# Fitting a helical minibinder to a DUF1997 protein

The target was a DUF1997 domain-containing protein from Cyanophyceae: MVRFTACQAVTISVPEQPLPIETYLSEPQRLVTALVDKTQVEVLGPNLFRLKIRPLKFVGLTIQPVCDIEIWLEEQTVRLRSNQCHIEGYESFNQKFSMDMQGYLVSQSTSTGKKLRGQANLRVSVDLPSVATLMPRPILVRTGNGLLNSILITLKQRLMRQLITDYCNWATADVTSQSPGSPKHSFS

The starting binder was 68 residues long: MSKKEILKKARKLLRKIKKLLKGDPEEEKMGKEIEKAAEKVDDKKEALEKVEVALEVVEQWKKFKKNQ

The predicted pose of the binder on its target:
């Protein structure tokens, strides 16, 4: 049994827009769509999404993690928690595989404007295949942690670019569609 | 592949591993540990497979170390 861990944090300046970022953050499906390619996401419910992560190479294997993620709003904080996770494409790897992901995203008003602050933690436990037995534990653990960090860094980059762009488009388009005679307002 | 060719390829890959781990005493020690462990594997085809995986992992590790 080997354990891998990763943690990434982000602080992003939020451009000023006609609608507040907090309202945008209250729609979990919109957040997921902005952060992950739609071909890799299955909507299981309003707060539950199945993510099919791109194939990863590790210890001579090509594996594809599939994770069910819960996303909900708790006061003004968006929270994320993994529910179920398994690996497609290698049955023996699944027998002692577990994954835990937790994260949050929250808006914060500062003297220089509004910021988004977020953090995600990812932990994986797995039994390694026999082909990995030559590897010194430190190199193996650092490589596994590196793979997990690459996943979180990709998410961080999408938060900084694609989510902010989507927010700006949403805030401008929603205000435009609420010009005279528009009944559309998706707040509940 | 002949037994001689297997051994030659395994030694070549082990040299690559040790070169990637050169410069840091702890990394150099780990490279020697990999080589020593590979020499203890009785089936030389199995040893080659494990060395190939070890090289892949070391290459990934150096990539992630650089991209901190």
């Amino acid at each position: 049994m080997v354990r891998f861990t990763a943690c990434q944090a982000v602080t992003i300046s939020v451009p000023e827009q006609p609608l507040p970022i907090e309202t945008y953050l209250s729609e979990p499906q919109r957040l997921v769509t902005a952060l992950v390619d739609k071909t890799q996401v299955e909507v299981l419910g309003p707060n539950l999404f199945r993510l099919k992560i791109r194939p990863l190479k590790f210890v001579g294997l090509t594996i594809q993690p599939v994770c069910d993620i819960e996303i909900w709003l708790e006061e003004q904080t968006v929270r994320l928690r993994s529910n179920q996770c398994h690996i497609e494409g290698y049955e023996s790897f699944n027998q002692k595989f577990s994954m835990d992901m937790q994260g949050y995203l929250v808006s914060q008003s500062t003297s220089t404007g509004k910021k988004l602050r977020g953090q995600a933690n990812l932990r994986v436990s797995v039994d390694l295949p026999s082909v990995a037995t030559l590897m010194p534990r430190p190199i193996l653990v650092r490589t596994g942690n590196g793979l997990l960090n690459s996943i979180l860094i990709t998410l961080k980059q999408r938060l900084m670019r694609q989510l902010i762009t989507d927010y700006c488009n949403w805030a401008t388009a929603d205000v435009t569609s609420q010009s005279p005679g528009s009944p559309k307002h998706s707040f509940s | 592949m002949s037994k001689k060719e297997i051994l030659k390829k395994a030694r070549k890959l082990l040299r690559k591993i040790k070169k990637l781990l050169k410069g840091d005493p702890e990394e150099e020690k780990m490279g020697k540990e990999i080589e020593k462990a590979a020499e203890k594997v009785d089936d030389k085809k199995e040893a080659l497979e494990k060395v190939e995986v070890a090289l892949e992992v070391v290459e990934q590790w150096k990539k992630f170390k650089k991209n901190q």

The site on the target was largely hydrophobic. It included a strand and loop at K57–G60, a stretch from V131 to P136, and a helical face bearing I139, R142, T143, G146 and L147. The binder approached with three helices, the third making most of the contacts.

Every structure and outcome here was computed, with binding changes taken from a model's assessment of each interface rather than from measurement. Each mutant was built on the best design so far, the incumbent, and compared with it.

## 1. K50G/V53L/A54I

We began on the binder's third helix. K50 lay against target V131 and L134 and hydrogen-bonded to T133, V53 touched target V59 and V131, and A54 grazed target M135.

With these mutations in place, predicted binding was much weaker than for the incumbent, and no reliable pose emerged. Glycine cannot supply lysine's contacts and tends to loosen helices, though the two larger side chains may also have crowded the interface.

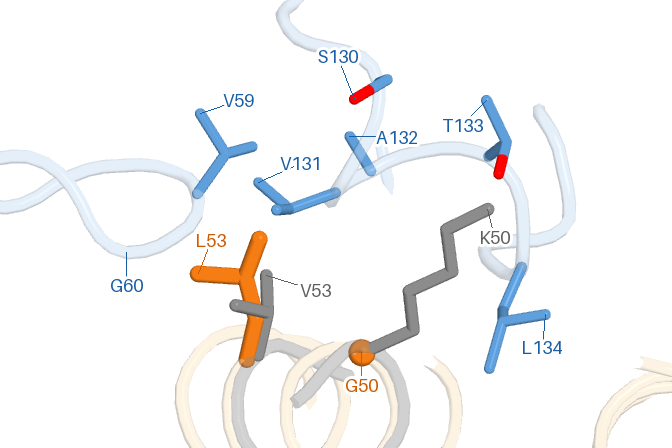
V53L and K50G overlaid on the earlier pose near target V59 and V131–L134, with old side chains gray, new ones orange and target residues blue. Throughout, dashed lines are the polar contacts of just the one model drawn; the description keeps to bonds found in a majority of the models.

## 2. L21M/K50E/F64L

Binder L21 rested on target I139, K50 on V131, T133 and L134, and F64 on T143, G146 and L147.

Given this trio, the model expected sharply diminished binding and could not place the binder confidently. Leucine may cover the flat surface around target G146 less well than a ring, but either companion mutation could have been responsible.

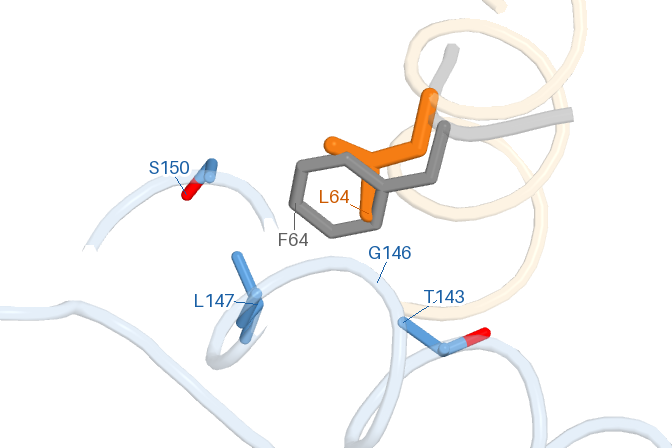
F64L beside target T143, G146, L147 and S150.

## 3. V53I/E56K

Binder V53 sat against target V59 and V131, while E56 hydrogen-bonded to the backbone of target G60.

Against the target, this mutant was predicted to perform worse than the incumbent, and its pose was uncertain. Extra bulk at 53 or the charge reversal at 56 might have disturbed the fit against the target's loop.

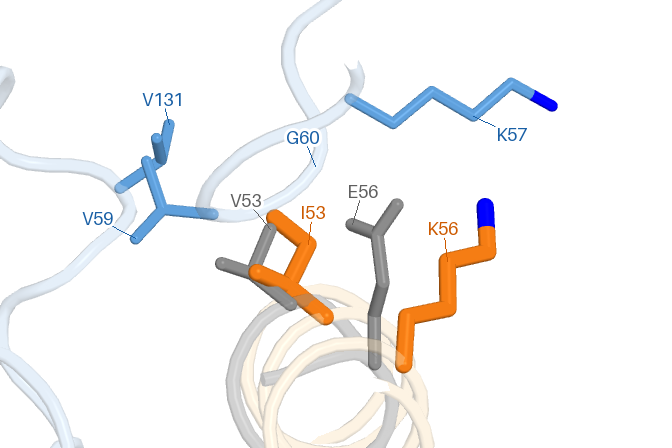
V53I and E56K near target K57, V59, G60 and V131.

## 4. L21M/A37M/K50D

Binder L21 contacted target I139, A37 brushed L134, and K50 spanned V131, T133 and L134.

It seemed from the model that this mutant bound far less strongly than the incumbent, with no dependable pose. Glycine, glutamate and aspartate at 50 had now all accompanied large losses. Lysine's long, polar-tipped chain may suit that spot, although it was never changed alone.

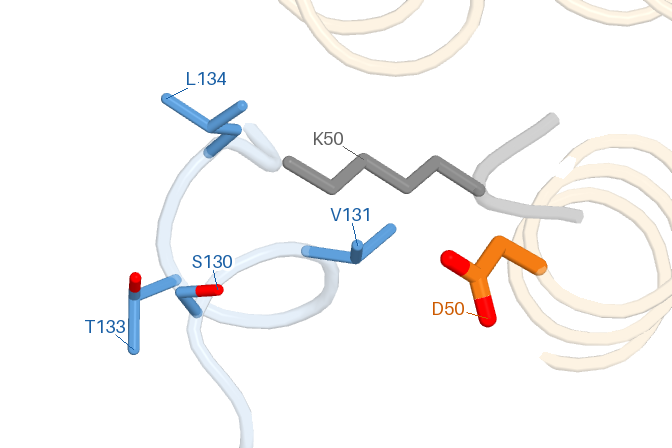
K50D beside target S130, V131, T133 and L134.

## 5. M30F/V51W/W61Q

On the binder's second helix, M30 covered target P136, P138 and I139. On its third, V51 skimmed target L134 and W61 leaned on R142.

With these changes, computed binding was far weaker, and the model found no convincing placement. Two new rings may have been hard to accommodate, while glutamine removed an aromatic face of the kind that stacks well with arginine.

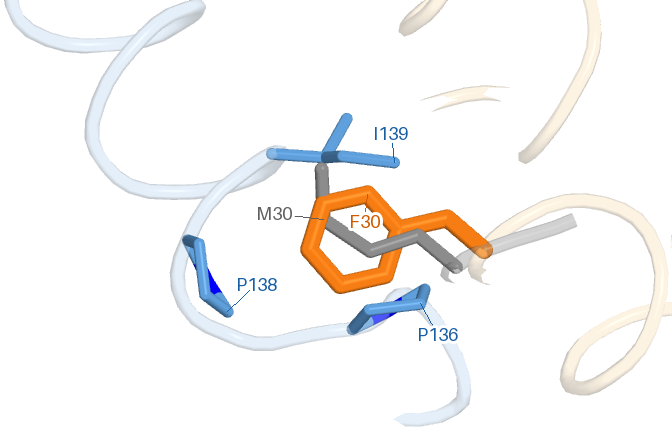
M30F near target P136, P138 and I139.

## 6. V41L/A54V/E56S

Binder V41, in a loop, and A54 made only glancing contact with target L134 and M135, respectively. E56 held its hydrogen bond to target G60.

Given these mutations, the model expected essentially unaltered binding, so the incumbent stayed. Binder V54 packed against target L134 and M135, but L41 made no stable contact, S56 only grazed G60, and I34 lost M135. Gains and losses may have cancelled.

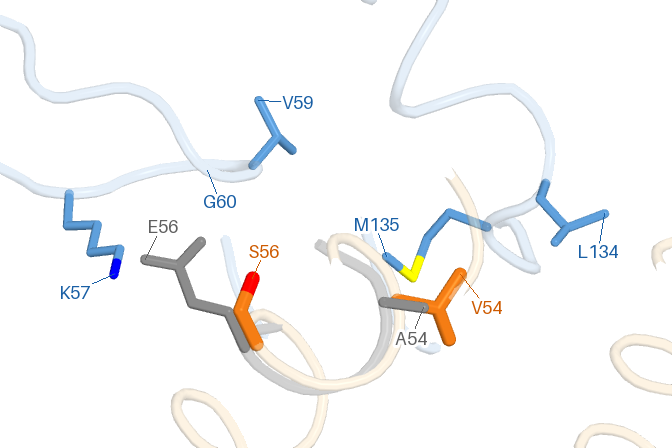
E56S and A54V near target V59, G60, L134 and M135.

## 7. V57T

Binder V57, midway along the third helix, touched target V59, M135 and T143.

This mutant was predicted to perform better than the incumbent, and V57T was carried forward. Threonine kept target M135 and T143 but lost V59, and binder E56 lost its hydrogen bond. Those contacts did not explain the gain. Perhaps a hydroxyl, on a side chain of valine's shape, suited this partly polar spot.

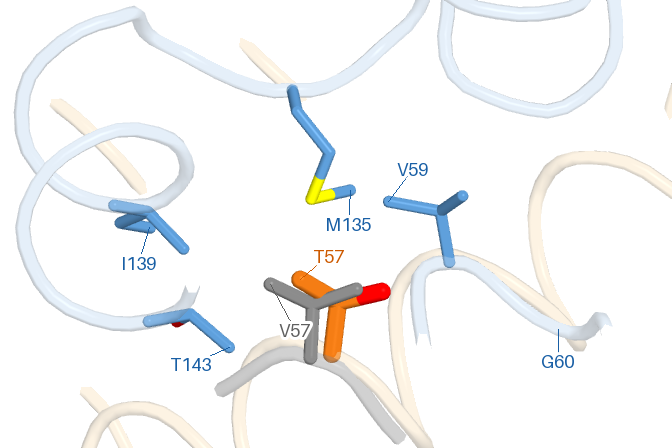
V57T among target V59, G60, M135, I139 and T143.

## 8. I34L/T57G

Binder I34 lay on target M135 and P136, and the newly installed T57 on M135 and T143.

The mutant appeared, by prediction, to bind less strongly than the incumbent. Binder L34 retained only target P136, and G57 merely brushed its neighbours. Both positions loosened their hold on target M135, which new contacts with the V59–G60 loop apparently did not offset.

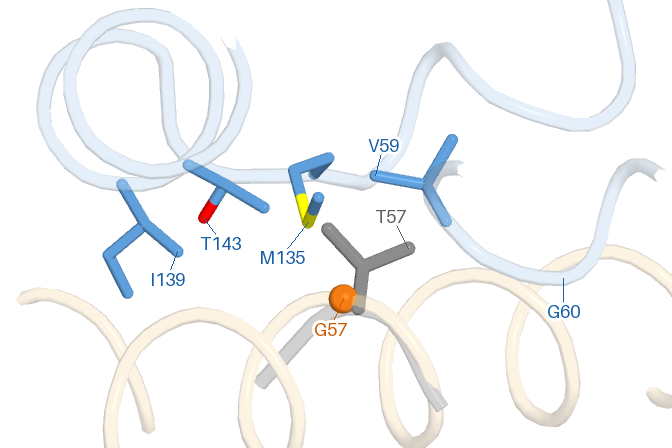
T57G near target V59, G60, M135, I139 and T143.

## 9. A38E/E56N/T57A

Binder A38 lightly touched target L134, E56 now only grazed G60, and T57 met M135 and T143.

With this set in place, predicted binding was much weaker, and no pose could be trusted. A carboxylate beside the target's leucine could be costly, as could shrinking residue 57, but their effects were not separated.

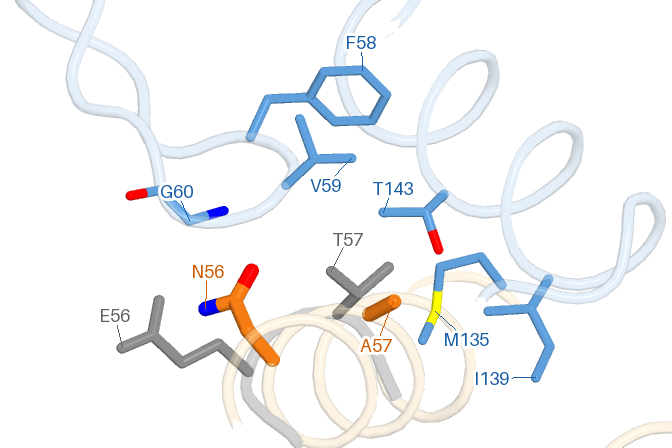
T57A and E56N overlaid on the earlier pose near target V59, G60, M135 and T143.

## 10. M30S/W61Y

Binder M30 contacted target P136, P138 and I139, while W61 rested on I139 and R142.

Given this pair, the model expected improved binding, and both mutations were kept. Binder S30 still touched target P136 and I139, Y61 preserved both of tryptophan's partners, and I34 gained L134. Smaller side chains may have let the helices settle better, even though binder T57 lost target T143 and binder K65 approached the like-charged R142.

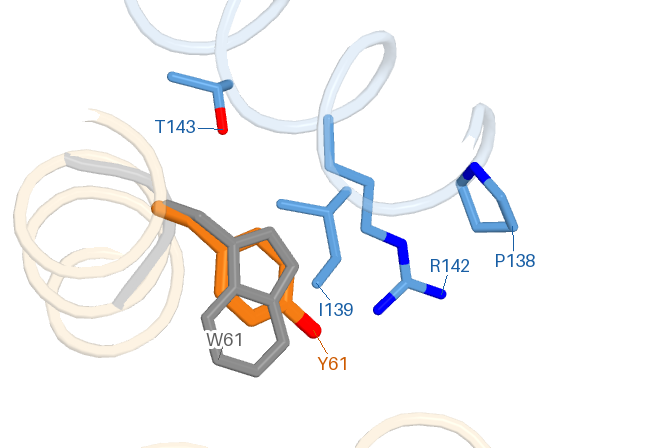
W61Y beside target P138, I139, R142 and T143.

## 11. K36E

Binder K36, on the second helix, had no persistent contact with the target.

The mutant's predicted performance was on par with the incumbent's, and it was not adopted. Glutamate made no lasting contact either, so charge here probably mattered little.

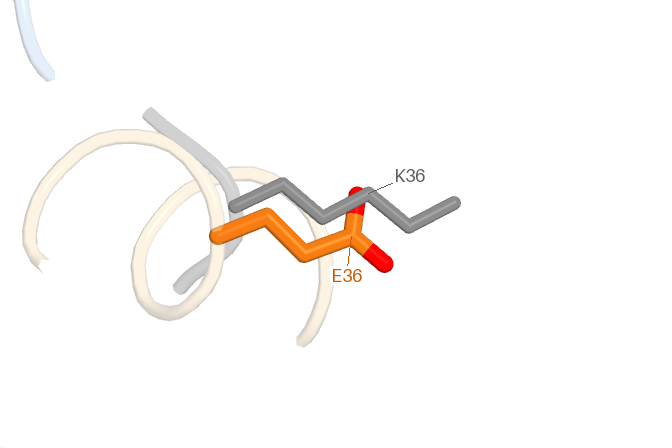
K36E, with no target residue close enough to be drawn.

## 12. I34E/A37V

Binder I34 now spanned target L134, M135 and P136, and A37 packed against L134.

This mutant seemed to bind far less strongly in the model, which gave no reliable pose. Pressing a charge onto three nonpolar residues was the likeliest problem, although valine at 37 may have contributed.

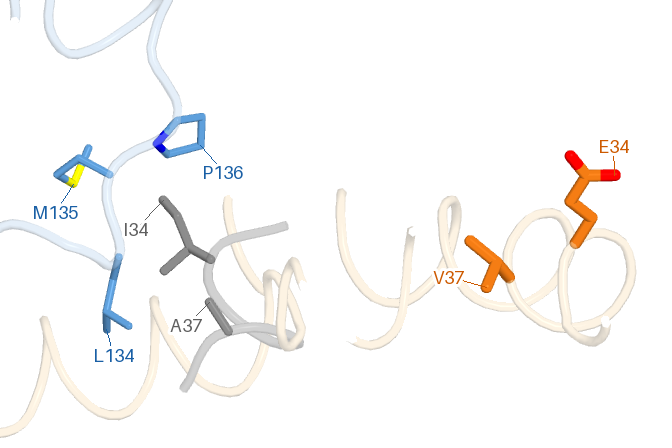
I34E and A37V overlaid on the earlier pose near target L134, M135 and P136.

## 13. I34W/A54M/Q68H

Binder I34 covered target L134–P136, A54 just reached M135, and the terminal Q68 had no steady partner.

With these mutations, computed binding was much weaker. Binder W34 kept target L134 and P136, M54 took up M135 and P136, and H68 remained unengaged. Elsewhere, binder S30, A37 and K50 each lost a contact, suggesting that the added bulk displaced the helices.

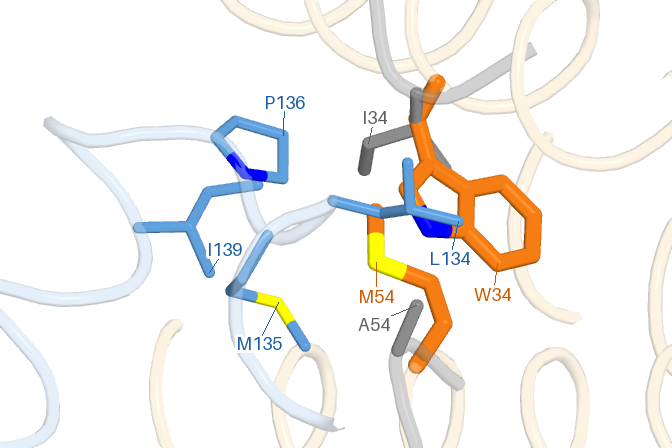
I34W and A54M near target L134, M135, P136 and I139.

## 14. L21K/F64Y

Binder L21, on the first helix, touched target I139, and F64 lay across T143, G146 and L147.

Given these changes, the model expected greatly diminished binding. Binder K21 lost its hold on the target, Y64 traded T143 for S150, and I34 lost L134 and M135. A new salt bridge from binder E26 to target R142 apparently could not replace the hydrophobic packing.

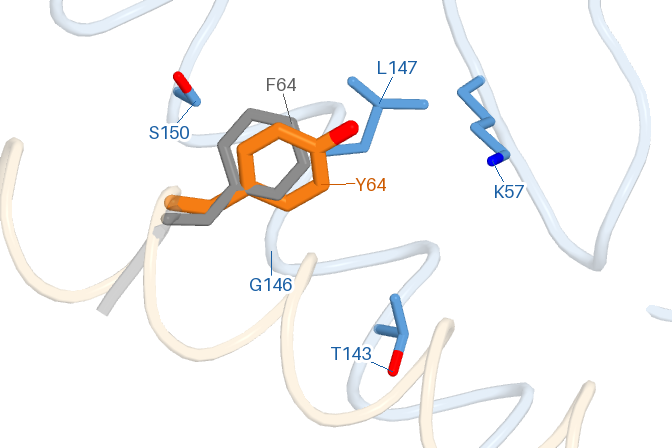
F64Y near target T143, G146, L147 and S150, with the old binder overlaid on the new pose.

## 15. G31A/A37R/E52Q

Binder A37 sat against target L134, whereas neither G31 nor E52 had a stable contact.

This mutant was predicted to outperform the incumbent, and all three mutations were retained. Binder R37 kept target L134 and hydrogen-bonded to the backbone of T133 and M135, while E33 gained P136 and V51 gained L134. Arginine plausibly anchored the target's loop. Yet A31 and Q52, though still without contacts, might have helped, for instance through alanine steadying its helix.

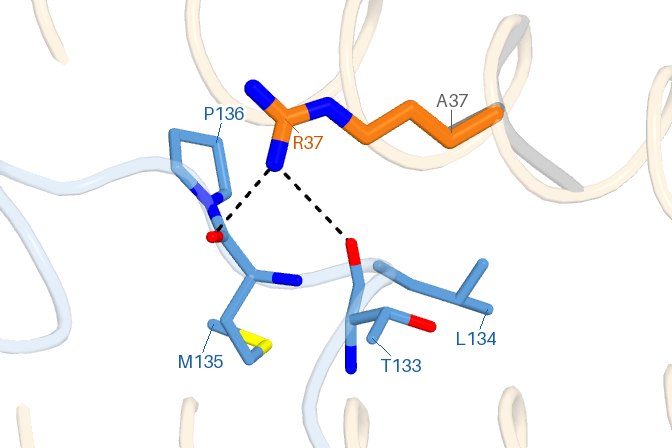
A37R beside target T133, L134, M135 and P136.

## What this target wants

The best design carried M30S/G31A/A37R/E52Q/V57T/W61Y, had a confidently modelled interface, and was predicted to bind far better than the start: MSKKEILKKARKLLRKIKKLLKGDPEEEKSAKEIEKRAEKVDDKKEALEKVQVALETVEQYKKFKKNQ

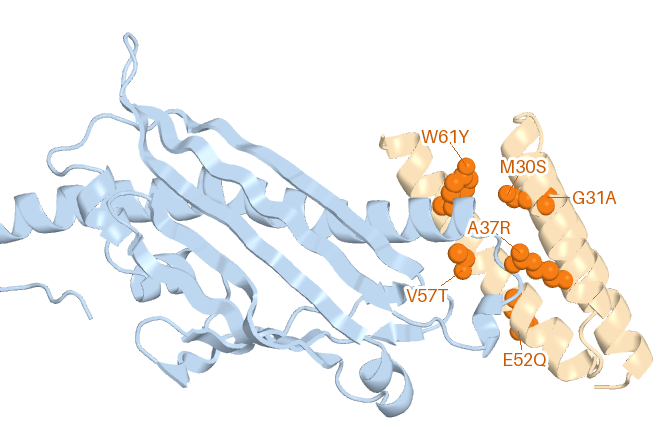
The final complex, with the target pale blue, the binder pale orange and side chains that differ from the start as orange spheres.

Around target V131–P136, the predictions favored isoleucine at binder position 34, valine at 53, and long side chains combining packing with hydrogen bonding, namely R37 and K50. Against target M135 they favored threonine at 57, the only gain traced to a single mutation. Along the target's I139–L147 helix, they favored leucine at binder position 21, a small residue at 30, and aromatic rings at 61 and 64, specifically tyrosine and phenylalanine.

The predictions disfavored designs that put charge on the hydrophobic contacts at binder positions 21 or 34, replaced K50, shrank 57 to alanine or glycine, or crowded target L134–P136 with bulky hydrophobic residues. Those warnings all came from combined mutations, so each remains an inference.